# Mutations in a nanobody directed at GreA

The target was transcription elongation factor GreA from Sphingobacteriaceae.

Target sequence: MVKDQIVIGSKEYQLLEKHLKASNMSKFNNEKLEKELKNAKVVEASELPAKAIVLNSKVEIEETVSGRKFNFQVVLPNEANIKESKISLYTPMGAAVLGYMEGSFVEWEMPNGVQKFKINKVEQPEA

Starting nanobody, numbered sequentially along the chain: QVQLVESGGGSVQAGGSLRLSCAASGQDIGLYVRGWFRQAPGKEREGVAALYTLFGVKYYADSVKGRFTVSLDNAKNTVYLQMNSLKPEDTALYYCAAAEGPKSSGSSGDEYDYWGQGTQVTVSA

All structures and binding outcomes here came from computational prediction, and none was measured.

## 1. p.Tyr32Asn and p.Tyr52Val

In summary, this pair was a large predicted setback against the reference, the best design so far, which here was the starting nanobody. In CDR1, Tyr32 had hydrogen-bonded to target Glu63 and packed against Glu63, Arg68, Phe70 and Met110. In CDR2, Tyr52 had rested on target Ile82. The mutant could not be placed reliably, perhaps because the smaller side chains gave up both aromatic surfaces.

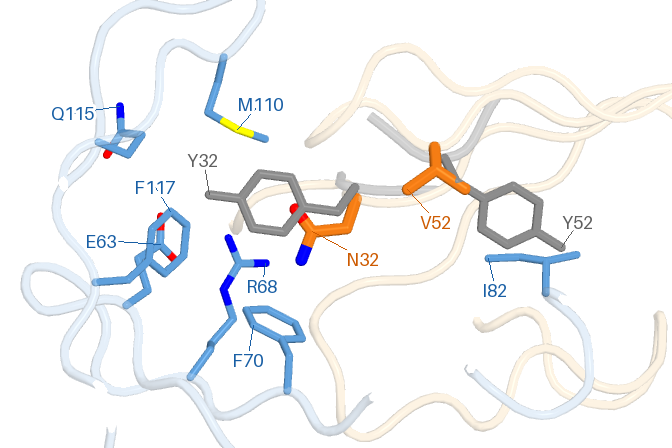
p.Tyr32Asn and p.Tyr52Val are overlaid on the reference pose near Glu63, Arg68, Phe70 and Ile82, with old side chains gray, new ones orange and target residues blue. These views use one predicted model apiece and draw its polar contacts as dashes; a bond that most other predictions lack is treated as absent in the text.

## 2. p.Ile29Tyr and p.Gly56Met

If the binder took on these mutations, its engagement with the target was expected to be severely impaired. Ile29 in CDR1 had packed against target Arg68, while Gly56 in CDR2 had only grazed target Pro92. No dependable pose emerged. Both replacements added bulk, so crowding was plausible at either site.

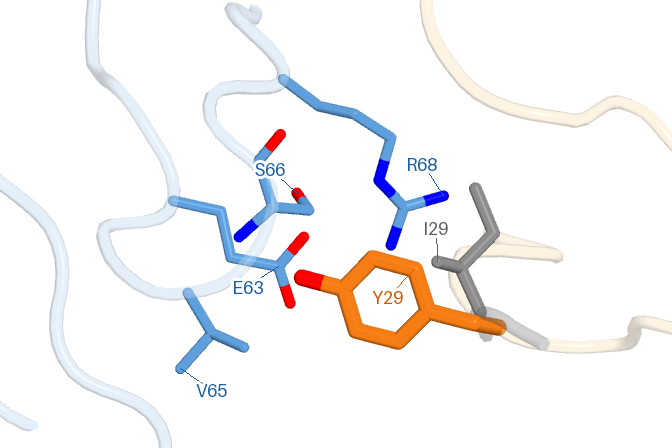
p.Ile29Tyr is overlaid on the reference pose beside target Glu63, Val65, Ser66 and Arg68.

## 3. p.Tyr52Trp and p.Gly106Asp

With these mutations, recognition of the target was predicted to deteriorate sharply. Tryptophan put a larger ring where Tyr52 had met target Ile82, and aspartate added charge in CDR3 where Gly106 had brushed target Lys83. The nearby lysine might have suited an acid, but the mutant's placement was uncertain and no salt bridge could be established.

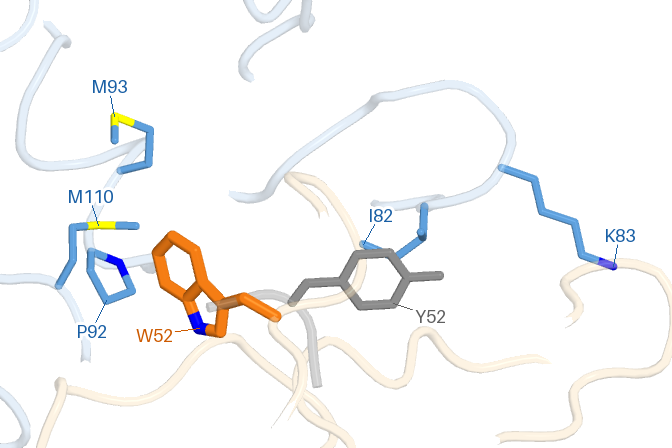
p.Tyr52Trp is shown with target Ile82, Lys83, Pro92, Met93 and Met110.

## 4. p.Tyr32Phe and p.Pro102Ala

Relative to the reference, this pair made a far poorer predicted binder. Phenylalanine kept the ring of Tyr32 but lacked the hydroxyl for bonding to target Glu63. Alanine removed the rigid CDR3 proline that had packed on target Phe70. Either loss might have explained the absence of a credible pose.

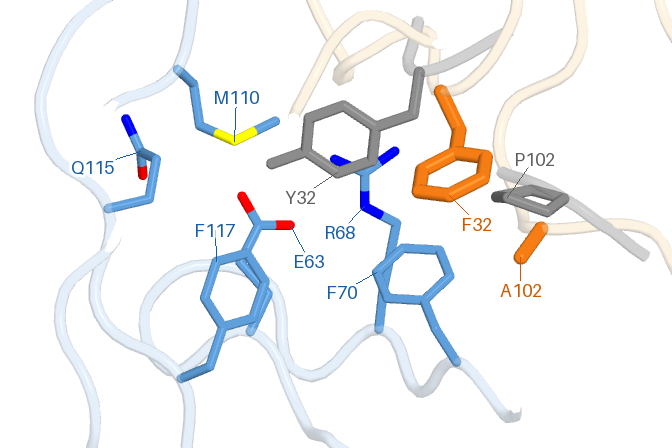
p.Tyr32Phe and p.Pro102Ala are overlaid on the reference pose near target Glu63, Arg68 and Phe70.

## 5. p.Lys103Arg and p.Ser104Asp

The computed verdict on these CDR3 mutations was a major setback. Lys103 had formed a backbone hydrogen bond with target Ser85, which Ser104 touched only lightly. Arginine preserved the positive charge, while aspartate introduced a negative one near target Glu84. Repulsion was conceivable, but without a trustworthy pose the cause remained open.

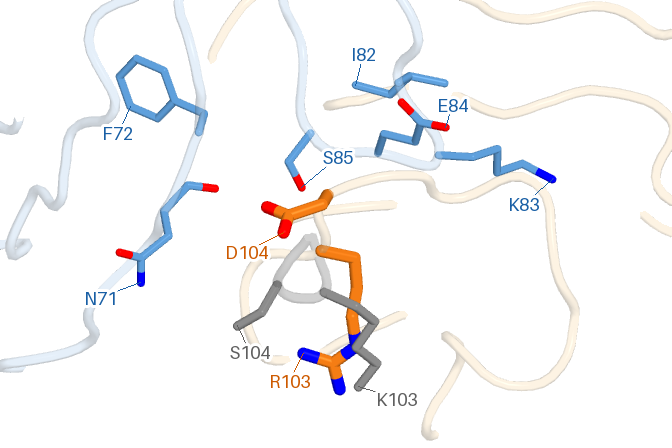
p.Lys103Arg and p.Ser104Asp are overlaid on the reference pose near target Lys83, Glu84 and Ser85.

## 6. p.Tyr52Gly and p.Glu111Asp

A binder carrying this pair was likely to engage the target much less well, and its modelled position was unreliable. Glycine removed the whole side chain that had lain against target Ile82. The binder's Glu111, in CDR3, had made no consistent contact, so the lost tyrosine was the likelier cause, though it was not tested alone.

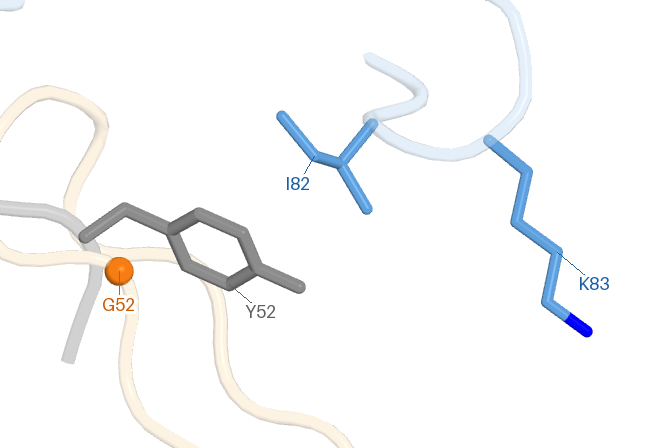
p.Tyr52Gly is shown beside target Ile82 and Lys83.

## 7. p.Leu54Ser and p.Phe55Asp

When these CDR2 mutations were made, predicted recognition deteriorated steeply. Leu54 had packed against target Phe70, Met93, Met110 and Phe117. Phe55 had packed against target Phe72, Ile82, Ile87 and Met93, also making a backbone-to-backbone hydrogen bond with Met93. No convincing complex formed, probably because a small polar residue and an acid were poor partners for this hydrophobic surface.

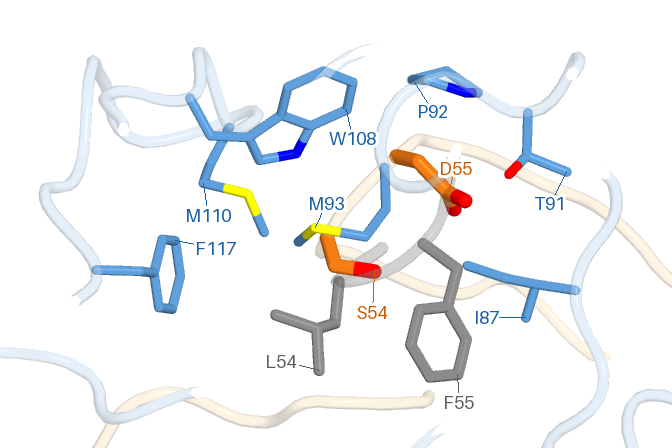
p.Leu54Ser and p.Phe55Asp are overlaid on the reference pose near target Ile87, Met93, Met110 and Phe117.

## 8. p.Tyr52Val and p.Ser104Thr

Against the reference, this mutant was computed to be a much poorer binder, with no well-defined pose. Threonine added just a methyl group where Ser104 had skimmed target Ser85. Valine again replaced the ring on target Ile82. The repeated result with a milder partner suggested that hydrophobicity alone was insufficient at position 52.

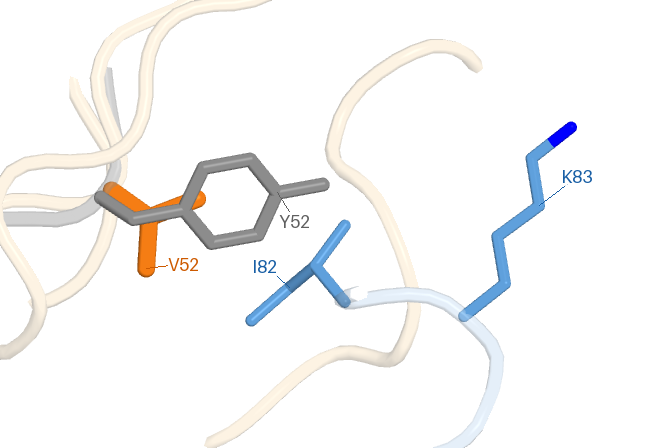
p.Tyr52Val is shown beside target Ile82 and Lys83.

## 9. p.Gly56Asn and p.Glu111Gln

In summary, these mutations were a severe predicted setback. Gly56 had only a marginal contact with target Pro92, and the binder's Glu111 had no steady partner, so contacts did not explain why the placement became uncertain. Both Gly56 replacements had now fared badly, hinting that CDR2 needed glycine's small size or backbone freedom.

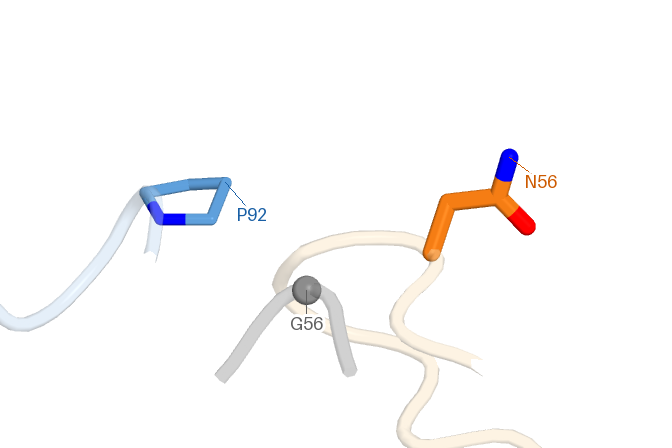
p.Gly56Asn is overlaid on the reference pose beside target Pro92.

## 10. p.Tyr52Ile and p.Glu100Trp

If the binder acquired this pair, its engagement was predicted to be greatly impaired. Isoleucine put a branched aliphatic group in place of the ring on target Ile82. Glu100 in CDR3 had held target Arg68 through a backbone hydrogen bond, which tryptophan could in principle have kept. No reliable pose was available to show whether it did, and the accompanying Tyr52 mutation made tryptophan hard to judge.

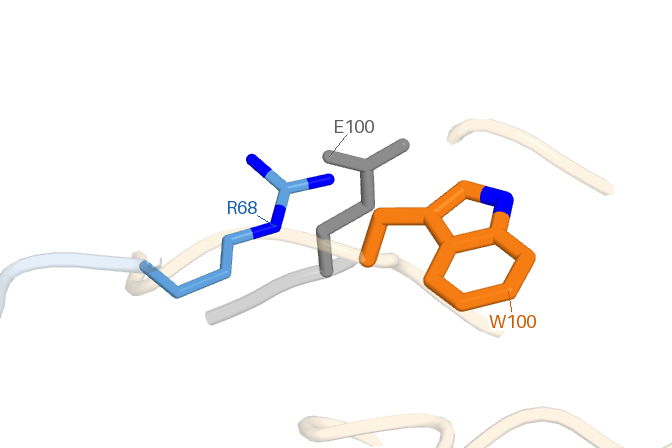
p.Glu100Trp is shown beside target Arg68.

## 11. p.Leu54Tyr and p.Glu100Tyr

With these mutations, predicted recognition improved, and the mutant became the reference. Tyr54 kept leucine's packing on target Phe70 and Phe117 and gave up Met93 and Met110, but it now packed against and hydrogen-bonded to target Glu63 and Arg68. A ring tipped with a hydroxyl seemed suited to this boundary between hydrophobic and charged residues. Tyr100 retained the backbone hydrogen bond to Arg68 and added packing against it.

Elsewhere in the binder, Ile29 lost its packing on Arg68, and Tyr32 lost both its hydrogen bond and its packing with Glu63. The new tyrosines appeared to take over those roles, although neither could be credited individually.

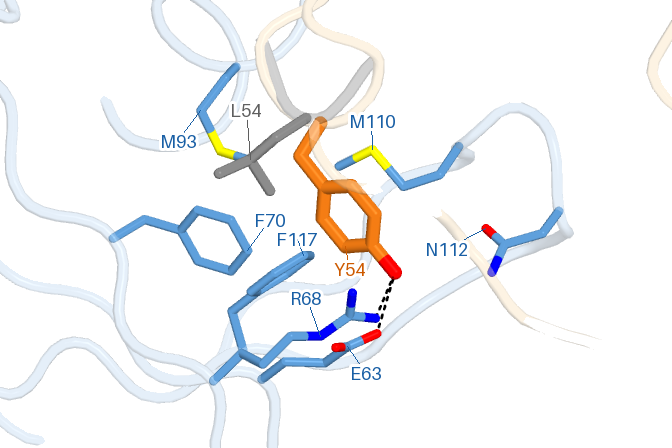
p.Leu54Tyr is shown among target Glu63, Arg68, Phe70, Met93, Met110 and Phe117.

## 12. p.Tyr52Gly and p.Gly101Pro

Relative to the new reference, this pair gave a far poorer predicted binder that could not be positioned with confidence. Glycine again removed the packing on target Ile82. Proline restricted the CDR3 backbone where Gly101 had lightly touched target Arg68, and might also have disturbed the neighboring Tyr100.

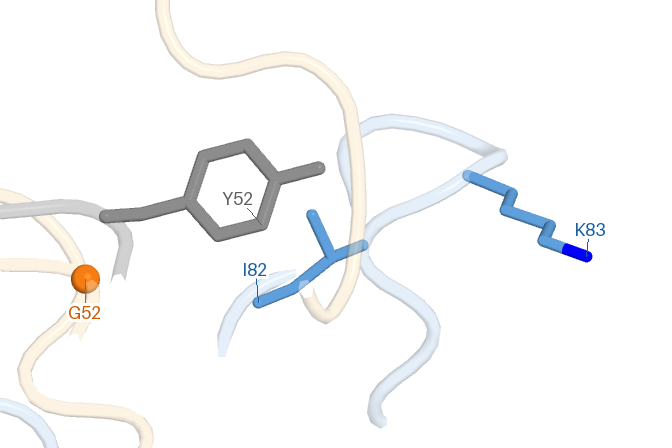
p.Tyr52Gly is shown with target Ile82 and Lys83.

## 13. p.Gly30His and p.Gly101Tyr

The computed result for these mutations was a large setback. Gly30 in CDR1 had made a backbone hydrogen bond to target Arg68, and Gly101 had grazed the same residue. The mutant found no convincing pose, possibly because the added rings crowded the arginine or changed the shape of the loops around it.

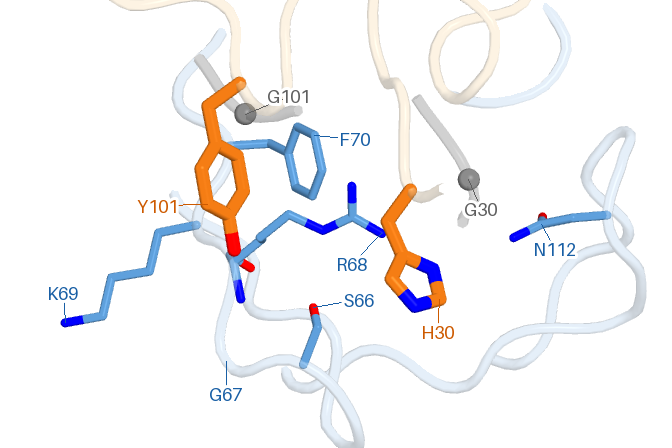
p.Gly30His and p.Gly101Tyr are overlaid on the reference pose near target Ser66, Arg68, Phe70 and Asn112.

## 14. p.Thr53Ser and p.Val57Tyr

If the binder took on these CDR2 mutations, its engagement was expected to be badly impaired. Thr53 had only brushed target Met110 and Pro111, whereas Val57 had packed against target Ile82 and Thr91. Serine removed a methyl group, and tyrosine added a large ring. Crowding at position 57 seemed plausible, but the pose was too uncertain to confirm it.

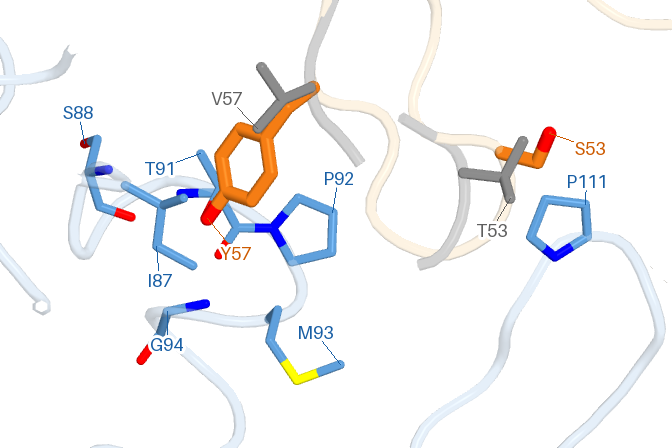
p.Thr53Ser and p.Val57Tyr are overlaid on the reference pose near target Ile87, Thr91, Pro92 and Pro111.

## 15. p.Gly30Ser and p.Phe55Tyr

When this pair was introduced, predicted recognition improved, and both mutations joined Tyr54 and Tyr100 in the reference. Ser30 kept the backbone hydrogen bond to target Arg68 and added a hydrogen bond to target Asn112, a plausible benefit of a small polar side chain.

Tyr55 preserved phenylalanine's packing on target Phe70, Phe72, Ile82, Ile87 and Met93. It also regained the backbone-to-backbone hydrogen bond with Met93, present at the start but absent from the preceding reference. Its hydroxyl had no evident partner, and the gain could not be divided between the two mutations.

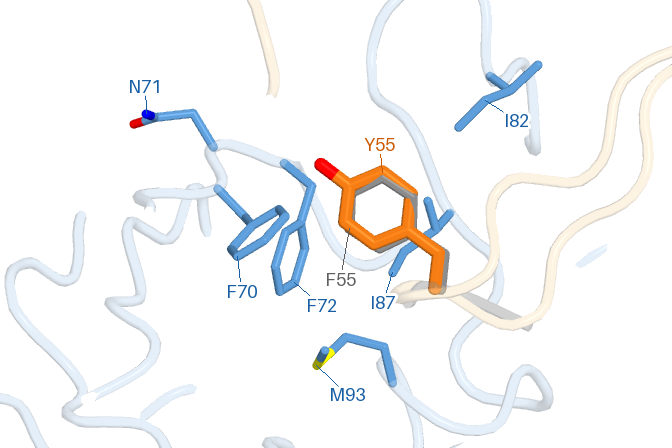
p.Phe55Tyr is shown among target Phe70, Phe72, Ile82, Ile87 and Met93.

## 16. p.Ser30His and p.Tyr54Lys

Compared with the updated reference, this mutant was a much poorer predicted binder and lacked a dependable pose. Histidine replaced the compact serine that had bonded to target Arg68 and Asn112. Lysine might have paired with target Glu63, but it removed the ring on Phe70 and Phe117 and brought positive charge near Arg68. Either mutation could have been responsible.

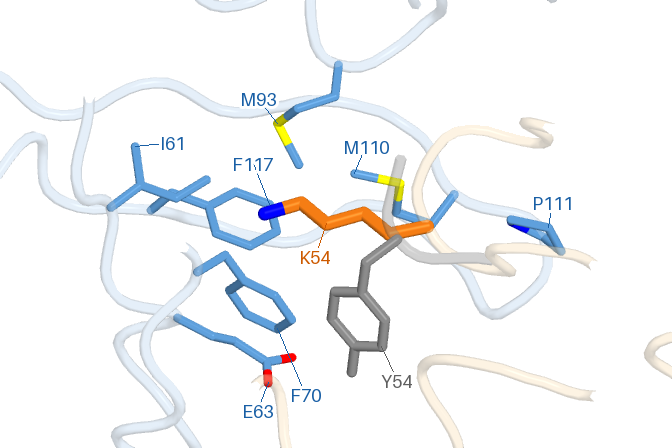
p.Tyr54Lys is overlaid on the reference pose near target Glu63, Phe70, Met110 and Phe117.

## 17. p.Tyr55Ile and p.Val57Tyr

In summary, this pair was a major predicted setback, with no reliable placement. Isoleucine was hydrophobic but probably could not cover the surface that Tyr55 had spanned, from target Phe70 and Phe72 to Ile82, Ile87 and Met93. Tyrosine again replaced the compact valine on target Ile82 and Thr91, so lost packing and crowding were both possible causes.

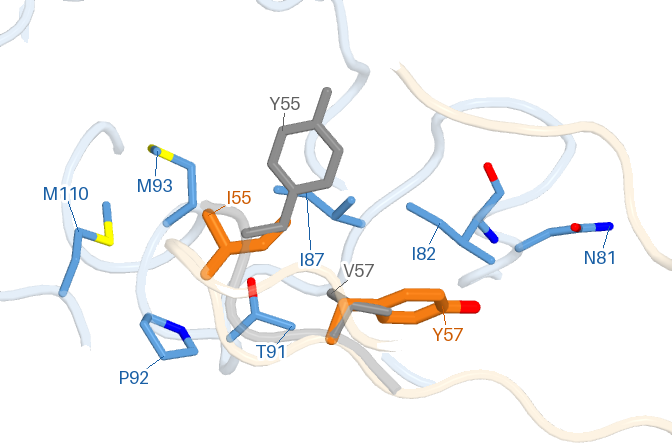
p.Tyr55Ile and p.Val57Tyr are overlaid on the reference pose near target Ile82, Ile87, Thr91 and Met93.

## The best design

Mutant 15 was the best overall, carrying p.Gly30Ser, p.Leu54Tyr, p.Phe55Tyr and p.Glu100Tyr. It was predicted to bind far better than the starting nanobody, although confidence in its interface was only moderate.

Final sequence: QVQLVESGGGSVQAGGSLRLSCAASGQDISLYVRGWFRQAPGKEREGVAALYTYYGVKYYADSVKGRFTVSLDNAKNTVYLQMNSLKPEDTALYYCAAAYGPKSSGSSGDEYDYWGQGTQVTVSA

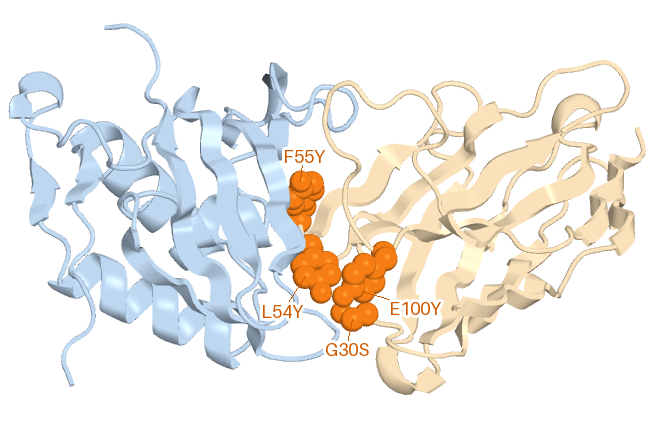
The final complex is shown with the target pale blue, the binder pale orange and side chains that differ from the start as orange spheres.

## What the predictions favored against GreA

The predictions favored an aromatic CDR2 on the target's hydrophobic surface. Position 55 suited phenylalanine or tyrosine, with its backbone bonded to target Met93. Position 54 suited a tyrosine that reached from target Phe70 and Phe117 to Glu63 and Arg68. Tyr52 and the compact Val57 packed on target Ile82, alongside Tyr59.

Around this center, the favored design held target Arg68 with a small polar Ser30 and an aromatic Tyr100, and covered target Phe70 with Tyr32 and Pro102. In the framework, Leu72 and Asn74 rested on target Pro111, with Asn74 also bonding to its backbone and packing on target Asn112.

Because mutations came in pairs, the warnings applied to combinations. The predictions disfavored every mutant that replaced Tyr32, Tyr52, Gly56 or Gly101, placed a large ring at 30 or 57, put serine or lysine at 54, or gave up the aromatic ring at 55.